Engineer: The target is bacterial glucosamine-6-phosphate deaminase: MEVIIFETPEKVFDETAARIINLIQKKRNAVLGLATGRTMEGVYQRLVAAYQAGKVDFSGVTTFNLDEYLGLDPADPRSFRAYMERHLFSRVNLNPERTFIPRSRPEDVAAECRRYEALIKEKGGIDLQLLGIGRDGHIGFNEPSSSLAARTRIKTLTDETLLDNFGTLEAPRFAITLGIGTILEAREIILLAFGEKKAEAIAWMVEGPVSASCPASALQLHPVVRVIIDEAAASRLQRKDYYLWVWRHKKQAEELSFTLASSQPGDKPEDP

The starting nanobody, numbered sequentially along its chain, is: EVQLVESGGGLVQAGGSLRLSCVASGIIVEDYYLAWYRQPPGNERDWVATIIGGSIIYADSVKGRFTVSRDNAKNTLYLQMNSLEPEDTATYYCWDQENKIWGQGTLVTVSS

Backbone model:
């Protein structure tokens, strides 16, 4: 995993958004895996700003969200469909027929899970999966003890999740979520986190054992993972100096390669 | 501290009307994503309507009968409920999406 540490959450959002924009610029029909939550809002704000400035075109992009609550009206503000409309889908030129989220009111939940899995494959698989991380190391609704090989399925939500997301226990108890096995099929993963409350989960994910007790630790098995975090979220890493050294060296190597390439006739350098 | 206080509930006959108020403190109603929900006896809270910026969205079950408005000077969100039916009987809640805060609720009872 590549660990990238910035001074502030704002720089985490900047780096993440830039990588998404670069992917779309290289592949107009990119397939994005998207997540919800406060962790993502700064990224989506930057994607919207880039779209408004004419710097990115979403018209060919396909999106797949990690999860959705069962039983909610899609227009209910508490639904992840409504969340995505507020923060991204209604604010850019994404095709509404290509913004996929698990159905909140399927007639058959198991069939919906299979349909969603098949749809990801039909669209060519996920090019870039965005992830946040819970304080307990969960990704999506894959709580501690979840199978690291699981597919898309129904999950029972914890009381803590209900209180955090709904402000009351009188709320939807179940959701459909992509399993960790499904998440690991993405071509590239970006996990972002900020704040000290994430630091223990980040340290386990990056430096701890692969274990169902920290579902995010399964990302150690994936060949292309970028962990983009602020200083507070990095505060429990034992090898932080190594990660900072690797990042400095990589940026220097990119600048050197760009400088050498720009010395060739006819080349126009892009500022790194 | 964010607080939402609902009022205006009561007993009304079918076909009647009520206007609910949600007075906010700690947030500015004009700038926030606020919603009305209702909880029928023995059931979960159901979404009724949302105000997002200049847009208002209604659940299908209330569309055409209920109207959301706001008074920015009073920092108050309103729900005008017309053509009330017995199935509209519920405790009505105001919801702040950003802060995950509910009001205390106001009971509406629609008699046949």
């Amino acid at each position: 995993m590549e660990v990238i540490i910035f001074e502030t959450p704002e720089k985490v959002f900047d780096e993440t958004a830039a990588r998404i924009i670069n992917l779309i610029q290289k592949k107009r029909n990119a397939v994005l895996g998207l997540a919800t939550g406060r962790t993502m809002e700064g990224v989506y704000q930057r994607l919207v700003a880039a779209y408004q400035a004419g710097k990115v075109d979403f018209s060919g992009v396909t999106t797949f969200n990690l999860d959705e609550y069962l039983g909610l009206d899609p227009a209910d503000p508490r639904s992840f469909r409504a969340y995505m409309e507020r923060h991204l889908f209604s604010r850019v030129n994404l095709n509404p027929e290509r913004t996929f989220i698990p159905r909140s009111r399927p007639e058959d939940v198991a069939a919906e899970c299979r349909r969603y899995e098949a749809l990801i494959k039909e669209k060519g698989g996920i090019d870039l999966q965005l992830l946040g991380i819970g304080r307990d190391g969960h990704i999506g609704f894959n709580e501690p003890s979840s199978s690291l090989a699981a597919r898309t399925r129904i999950k029972t939500l914890t009381d803590e999740t209900l209180l955090d997301n709904f402000g009351t226990l009188e709320a939807p108890r179940f959701a459909i979520t992509l399993g960790i096995g499904t998440i690991l099929e993405a071509r590239e993963i970006i996990l972002l986190a900020f704040g000290e409350k994430k630091a223990e989960a980040i340290a386990w994910m990056v430096e701890g054992p692969v274990s169902a007790s920290c579902p995010a630790s399964a990302l150690q098995l994936h060949p292309v993972v970028r962990v983009i975090i602020d200083e507070a979220a990095a505060s429990r890493l034992q090898r932080k100096d190594y990660y900072l050294w690797v990042w400095r060296h990589k940026k220097q190597a990119e600048e050197l390669s760009f400088t050498l390439a720009s010395s060739q006739p006819g080349d126009k350098p892009e500022d790194p | 501290e964010v607080q939402l206080v609902e009022s205006g509930g009561g007993l009304v006959q079918a076909g009647g009307s009520l206007r609910l108020s949600c007075v906010a403190s700690g947030i500015i109603v004009e700038d926030y994503y606020l919603a009305w929900y209702r909880q029928p006896p023995g059931n979960e809270r159901d979404w009724v309507a949302t105000i997002i910026g200049g847009s208002i969205i209604y659940a299908d079950s209330v569309k055409g009968r209920f109207t959301v408005s706001r008074d920015n000077a009073k920092n108050t969100l309103y729900l005008q409920m017309n053509s009330l039916e017995p199935e509209d009987t519920a405790t009505y809640y105001c919801w702040d999406q950003e802060n995950k805060i509910w009001g205390q609720g106001t009971l509406v009872t629609v008699s046949s």

Analyst: Every structure here, and every gain, loss or tie, is computed rather than measured.

Engineer: Would p.Trp95Val with p.Gln97Asp, both in the binder's CDR3, disrupt binding?

Analyst: Yes, predicted binding is severely disrupted. In the starting design, Trp95 rests against the target's Phe166, while Gln97 hydrogen-bonds to the backbone of target Pro77 and touches Pro77 and Arg86. The variant has no reliable placement. Valine offers much less surface than tryptophan, and aspartate lacks glutamine's hydrogen-bond donor, so either could be responsible.

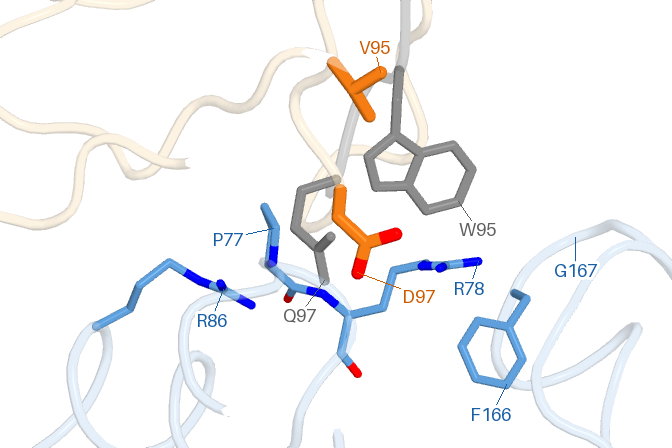
The p.Trp95Val and p.Gln97Asp sites near target Pro77, Arg86 and Phe166, with old side chains gray, new ones orange and target residues blue. The close-ups each come from a single predicted structure, whose polar contacts are dashed; some don't hold up in repeat predictions, and the text doesn't count them.

Engineer: Is the variant with p.Thr50Ile and p.Lys100Arg predicted to bind more strongly?

Analyst: No, it appears to bind far more weakly. The binder's Thr50, in CDR2, sits against target Pro77, and Lys100, in CDR3, lies along target Asn165. Isoleucine removes a hydroxyl and adds bulk, while arginine keeps the charge with a broader tip. No dependable pose shows which is the problem.

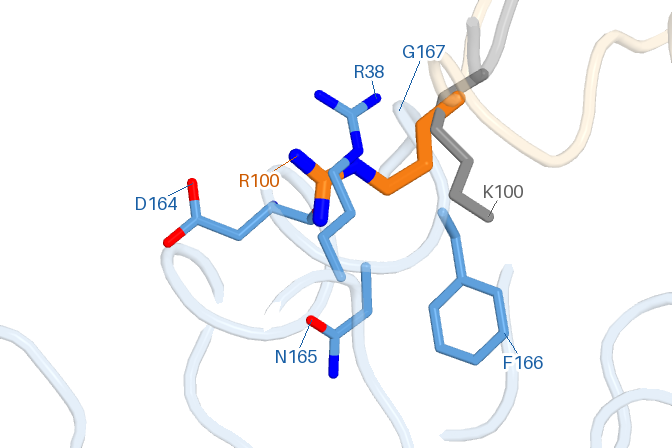
The p.Lys100Arg site near target Asp164, Asn165 and Phe166.

Engineer: Do p.Gln97Leu and p.Lys100His confer improved recognition of the target?

Analyst: Yes, predicted recognition improves, and this becomes the incumbent. Leu97 gives up the hydrogen bond but keeps contact with target Pro77 and Arg86. His100 still touches target Asn165 and adds a hydrogen bond to its backbone. Elsewhere, the binder's Tyr37 gains contact with Pro77, and Trp95 loses Phe166. The new bond may help, but the two mutations share the credit.

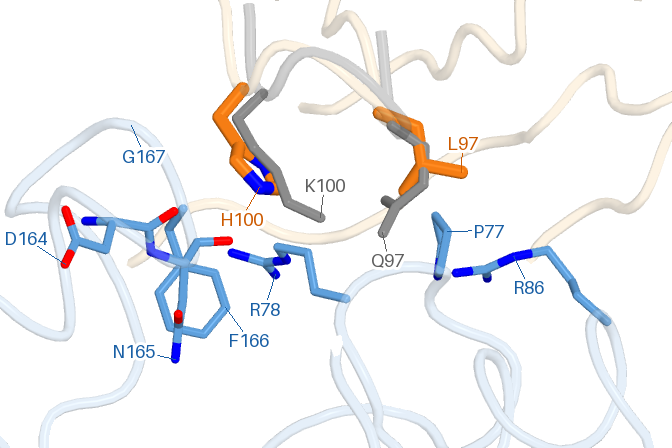
The p.Gln97Leu and p.Lys100His sites near target Pro77, Arg86 and Asn165.

Engineer: Is binding lost with p.Tyr33Ile and p.Leu97Asn?

Analyst: Yes, predicted binding falls far below the incumbent's. The binder's position 33, in CDR1, only grazes target Arg86 with either side chain. Leu97 sits snugly against target Pro77 and Arg86, whereas Asn97 hardly reaches them. That loosening may contribute in this background.

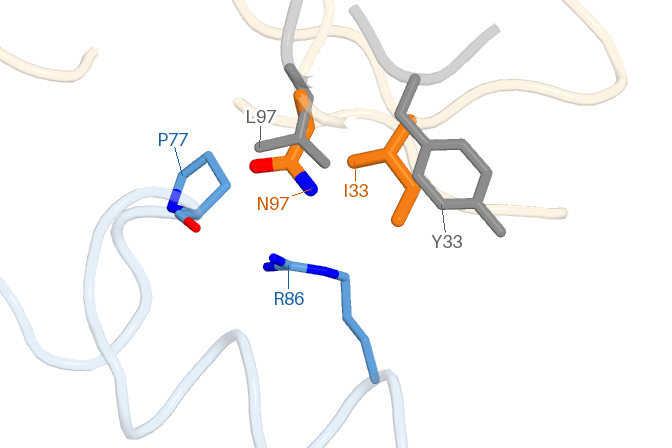
The p.Tyr33Ile and p.Leu97Asn sites near target Pro77 and Arg86.

Engineer: Would p.Ala35Arg with p.Thr50Val disrupt binding?

Analyst: Yes, the predicted disruption is severe, leaving no credible pose. The binder's Ala35, in CDR1, just brushes target Pro77, which Thr50 also contacts. A long, charged arginine may not fit there. Valine matches threonine's shape but lacks its hydroxyl, so it could matter too.

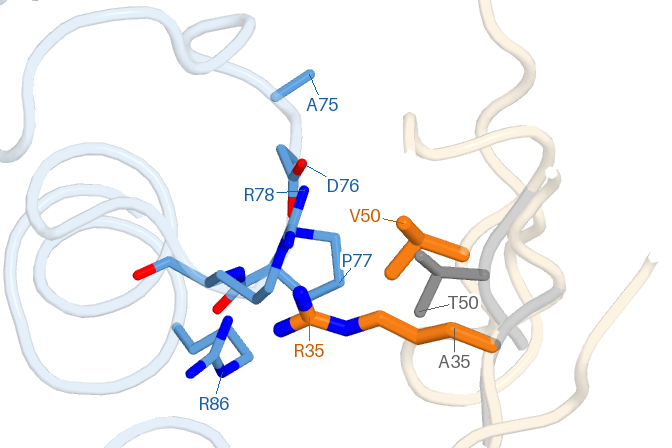
The p.Ala35Arg and p.Thr50Val variant laid onto the earlier pose, near target Asp76, Pro77 and Arg78.

Engineer: Is the variant with p.Ala35Ser and p.Trp95Leu predicted to bind more strongly?

Analyst: No, it appears much weaker and cannot be placed with confidence. Serine adds only a hydroxyl near target Pro77. Leucine removes the broad ring system that the incumbent's Trp95 lays against target Pro77 and Arg78. I suspect that larger change, though neither is isolated.

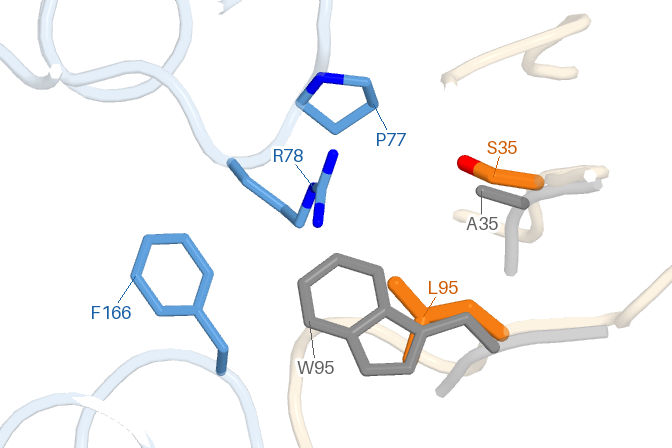
The p.Ala35Ser and p.Trp95Leu sites near target Pro77, Arg78 and Phe166.

Engineer: Do p.Thr50Leu and p.Leu97Phe confer improved recognition?

Analyst: No, predicted recognition worsens sharply, and the pose is uncertain. Both original binder residues touch target Pro77, with Leu97 also reaching Arg86. Enlarging them together may crowd the proline, even though hydrophobic side chains generally suit its ring.

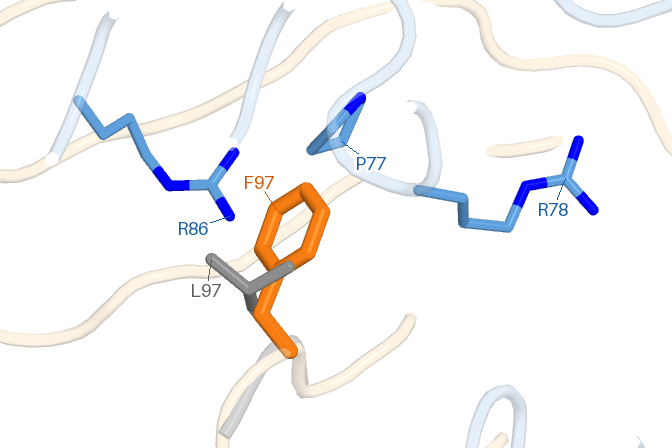
The p.Leu97Phe site laid onto the earlier pose, near target Pro77, Arg78 and Arg86.

Engineer: Is binding lost with p.Ala35Glu and p.Glu98Met?

Analyst: Yes, predicted binding declines steeply, with no trustworthy pose. Glutamate puts a charge where the binder's small Ala35 skims target Pro77. Glu98, in CDR3, has a backbone-mediated hydrogen bond with the target's Arg38, and methionine removes a negative charge near that arginine. Either change could be costly.

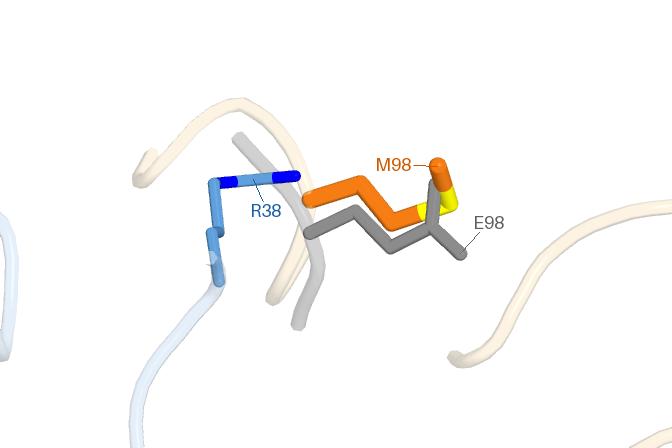
The p.Glu98Met site laid onto the earlier pose, near target Arg38.

Engineer: Would p.Ile52Glu with p.His100Lys disrupt binding?

Analyst: No, the pair enhances predicted binding and gives a new incumbent. The binder's Ile52, in CDR2, lies against target Arg86, while Glu52 makes only slight contact in this model. The restored Lys100 still touches target Asn165 but lacks histidine's hydrogen bond. These contacts don't explain the gain. Attraction between glutamate and Arg86 is plausible, although no salt bridge appears.

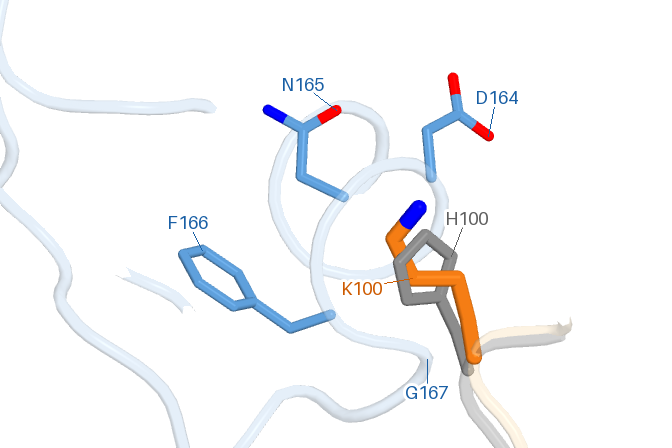
The p.His100Lys site near target Asp164, Asn165 and Phe166.

Engineer: Is the variant with p.Trp95Tyr and p.Leu97Thr predicted to bind more strongly?

Analyst: No, it appears far weaker and has no settled pose. The binder's Trp95 covers target Pro77 and Arg78, and Leu97 meets Pro77 and Arg86. Tyrosine is aromatic but smaller, and threonine is shorter than leucine, so together they may leave that loop poorly covered.

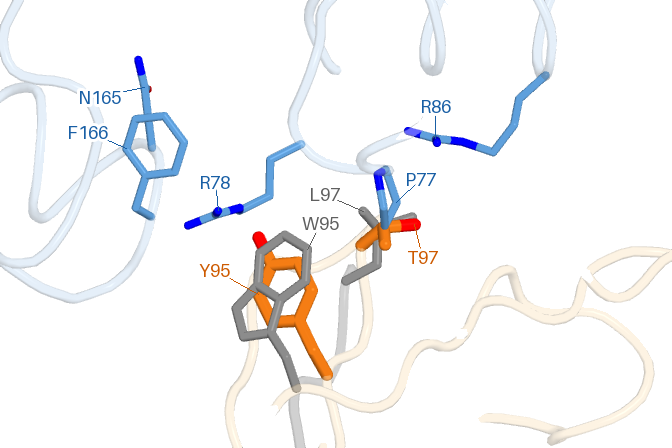
The p.Trp95Tyr and p.Leu97Thr sites near target Pro77, Arg78 and Arg86.

Engineer: Do p.Thr50Ile and p.Leu97Ile confer improved recognition?

Analyst: No, predicted recognition is much worse, without a convincing placement. The binder's Thr50 touches target Pro77 only lightly in this incumbent, while Leu97 contacts Pro77 and Arg86. Isoleucine at 97 keeps the volume but branches nearer the backbone, which may spoil the fit. Isoleucine at 50 is also suspect, having appeared in an earlier weak design.

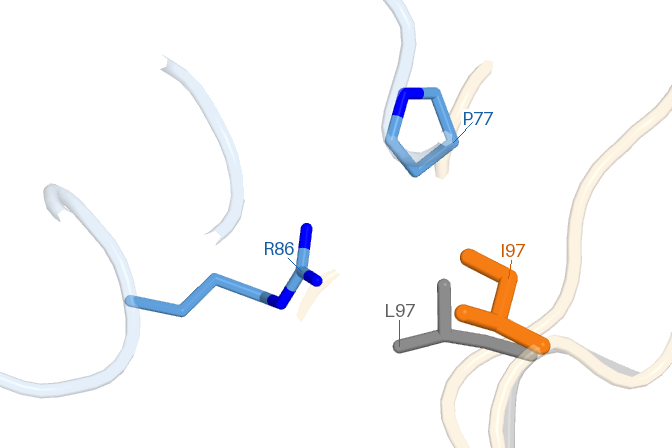
The p.Leu97Ile site laid onto the earlier pose, near target Pro77 and Arg86.

Engineer: Is binding lost with p.Tyr33Ile and p.Leu97Asn on the present incumbent?

Analyst: No, predicted binding improves, and this design takes over. Ile33 keeps tyrosine's contact with target Arg86. Asn97 lets go of Arg86 but stays against target Pro77 and hydrogen-bonds to its backbone, as the original glutamine did. The binder's framework Arg45 turns a simple contact with target Glu170 into a salt bridge, and Trp95 regains Phe166.

The same pair fares very badly alongside Ile52 and His100. Here it accompanies Glu52 and Lys100, so its effect seems to depend on one or both of those positions.

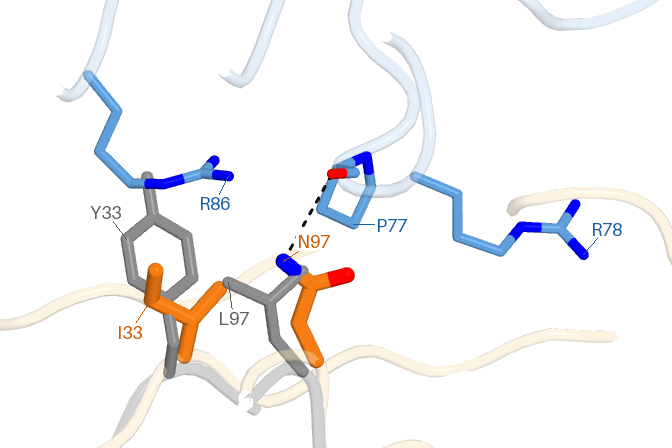
The p.Tyr33Ile and p.Leu97Asn sites near target Pro77, Arg78 and Arg86.

Engineer: Would p.Trp95Phe with p.Lys100Ile disrupt binding?

Analyst: Yes, predicted binding is badly disrupted, and no firm pose emerges. The binder's Trp95 spans target Arg78 and Phe166, which a smaller phenylalanine may fail to do. Isoleucine also replaces the flexible, charged Lys100 with a branched hydrocarbon beside the target's polar Asn165. Either may account for the drop.

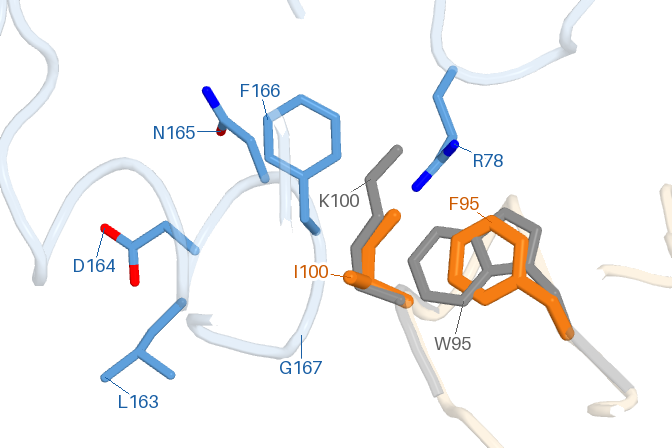
The p.Trp95Phe and p.Lys100Ile variant laid onto the earlier pose, near target Arg78, Asn165 and Phe166.

Engineer: Is the variant with p.Glu98Asp and p.Asn99Asp predicted to bind more strongly?

Analyst: No, it appears comparable, so the incumbent stays. Neither of these CDR3 residues holds a consistent target contact beforehand. Afterwards, Asp98 just grazes the target's Arg38 and Asp99 remains unengaged, which may be why the changes matter little.

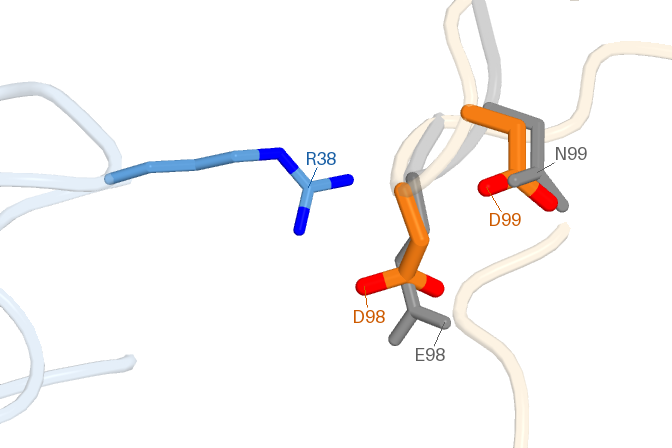
The p.Glu98Asp and p.Asn99Asp sites near target Arg38.

Engineer: Which design is best overall?

Analyst: The one carrying p.Tyr33Ile, p.Ile52Glu and p.Gln97Asn relative to the start, with position 100 back at lysine. It is predicted to bind far better than the starting design, with a confidently modelled interface.

Its sequence is: EVQLVESGGGLVQAGGSLRLSCVASGIIVEDYILAWYRQPPGNERDWVATIEGGSIIYADSVKGRFTVSRDNAKNTLYLQMNSLEPEDTATYYCWDNENKIWGQGTLVTVSS

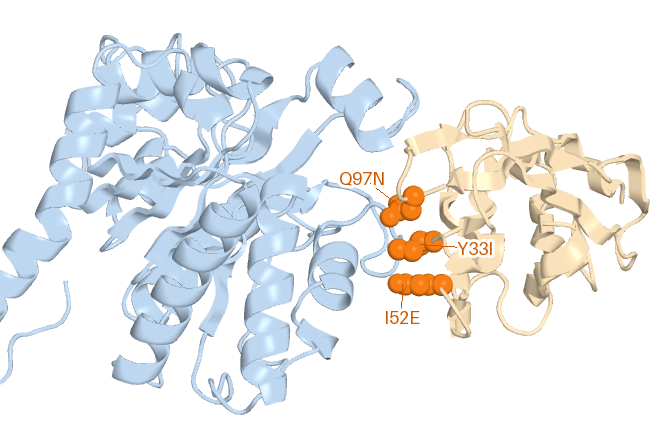
The final complex, with the target pale blue, the binder pale orange and side chains differing from the start as orange spheres.

Engineer: What does this target want from a binder?

Analyst: The predictions favor keeping the framework contacts, though none of those residues is mutated here. The binder's aromatic Trp47 covers target Asp73, Ala75, Asp76 and Pro77, and Tyr37 hydrogen-bonds to Asp76 and Arg78. Polar Gln39 and positive Arg45 engage target Glu170, while Trp102 hydrogen-bonds to the Phe166 backbone and rests on Gly167 and Thr168.

In the binder's loops, they favor a large tryptophan at 95 between target Arg78 and Phe166, and small residues, Ala35 and Thr50, near target Pro77. Position 97 suits an amide that bonds to the Pro77 backbone, though leucine also serves. Ile33 and Glu52 work together with Asn97, both lying against target Arg86, and position 100 accepts lysine or histidine beside target Asn165. Positions 98 and 99 tolerate aspartate.

They argue against shrinking Trp95, enlarging Ala35 or making Thr50 hydrophobic, since every design doing so fares far worse. All those mutations come in pairs, so individual blame remains an inference, and a pair that scores poorly in one background can be favored in another.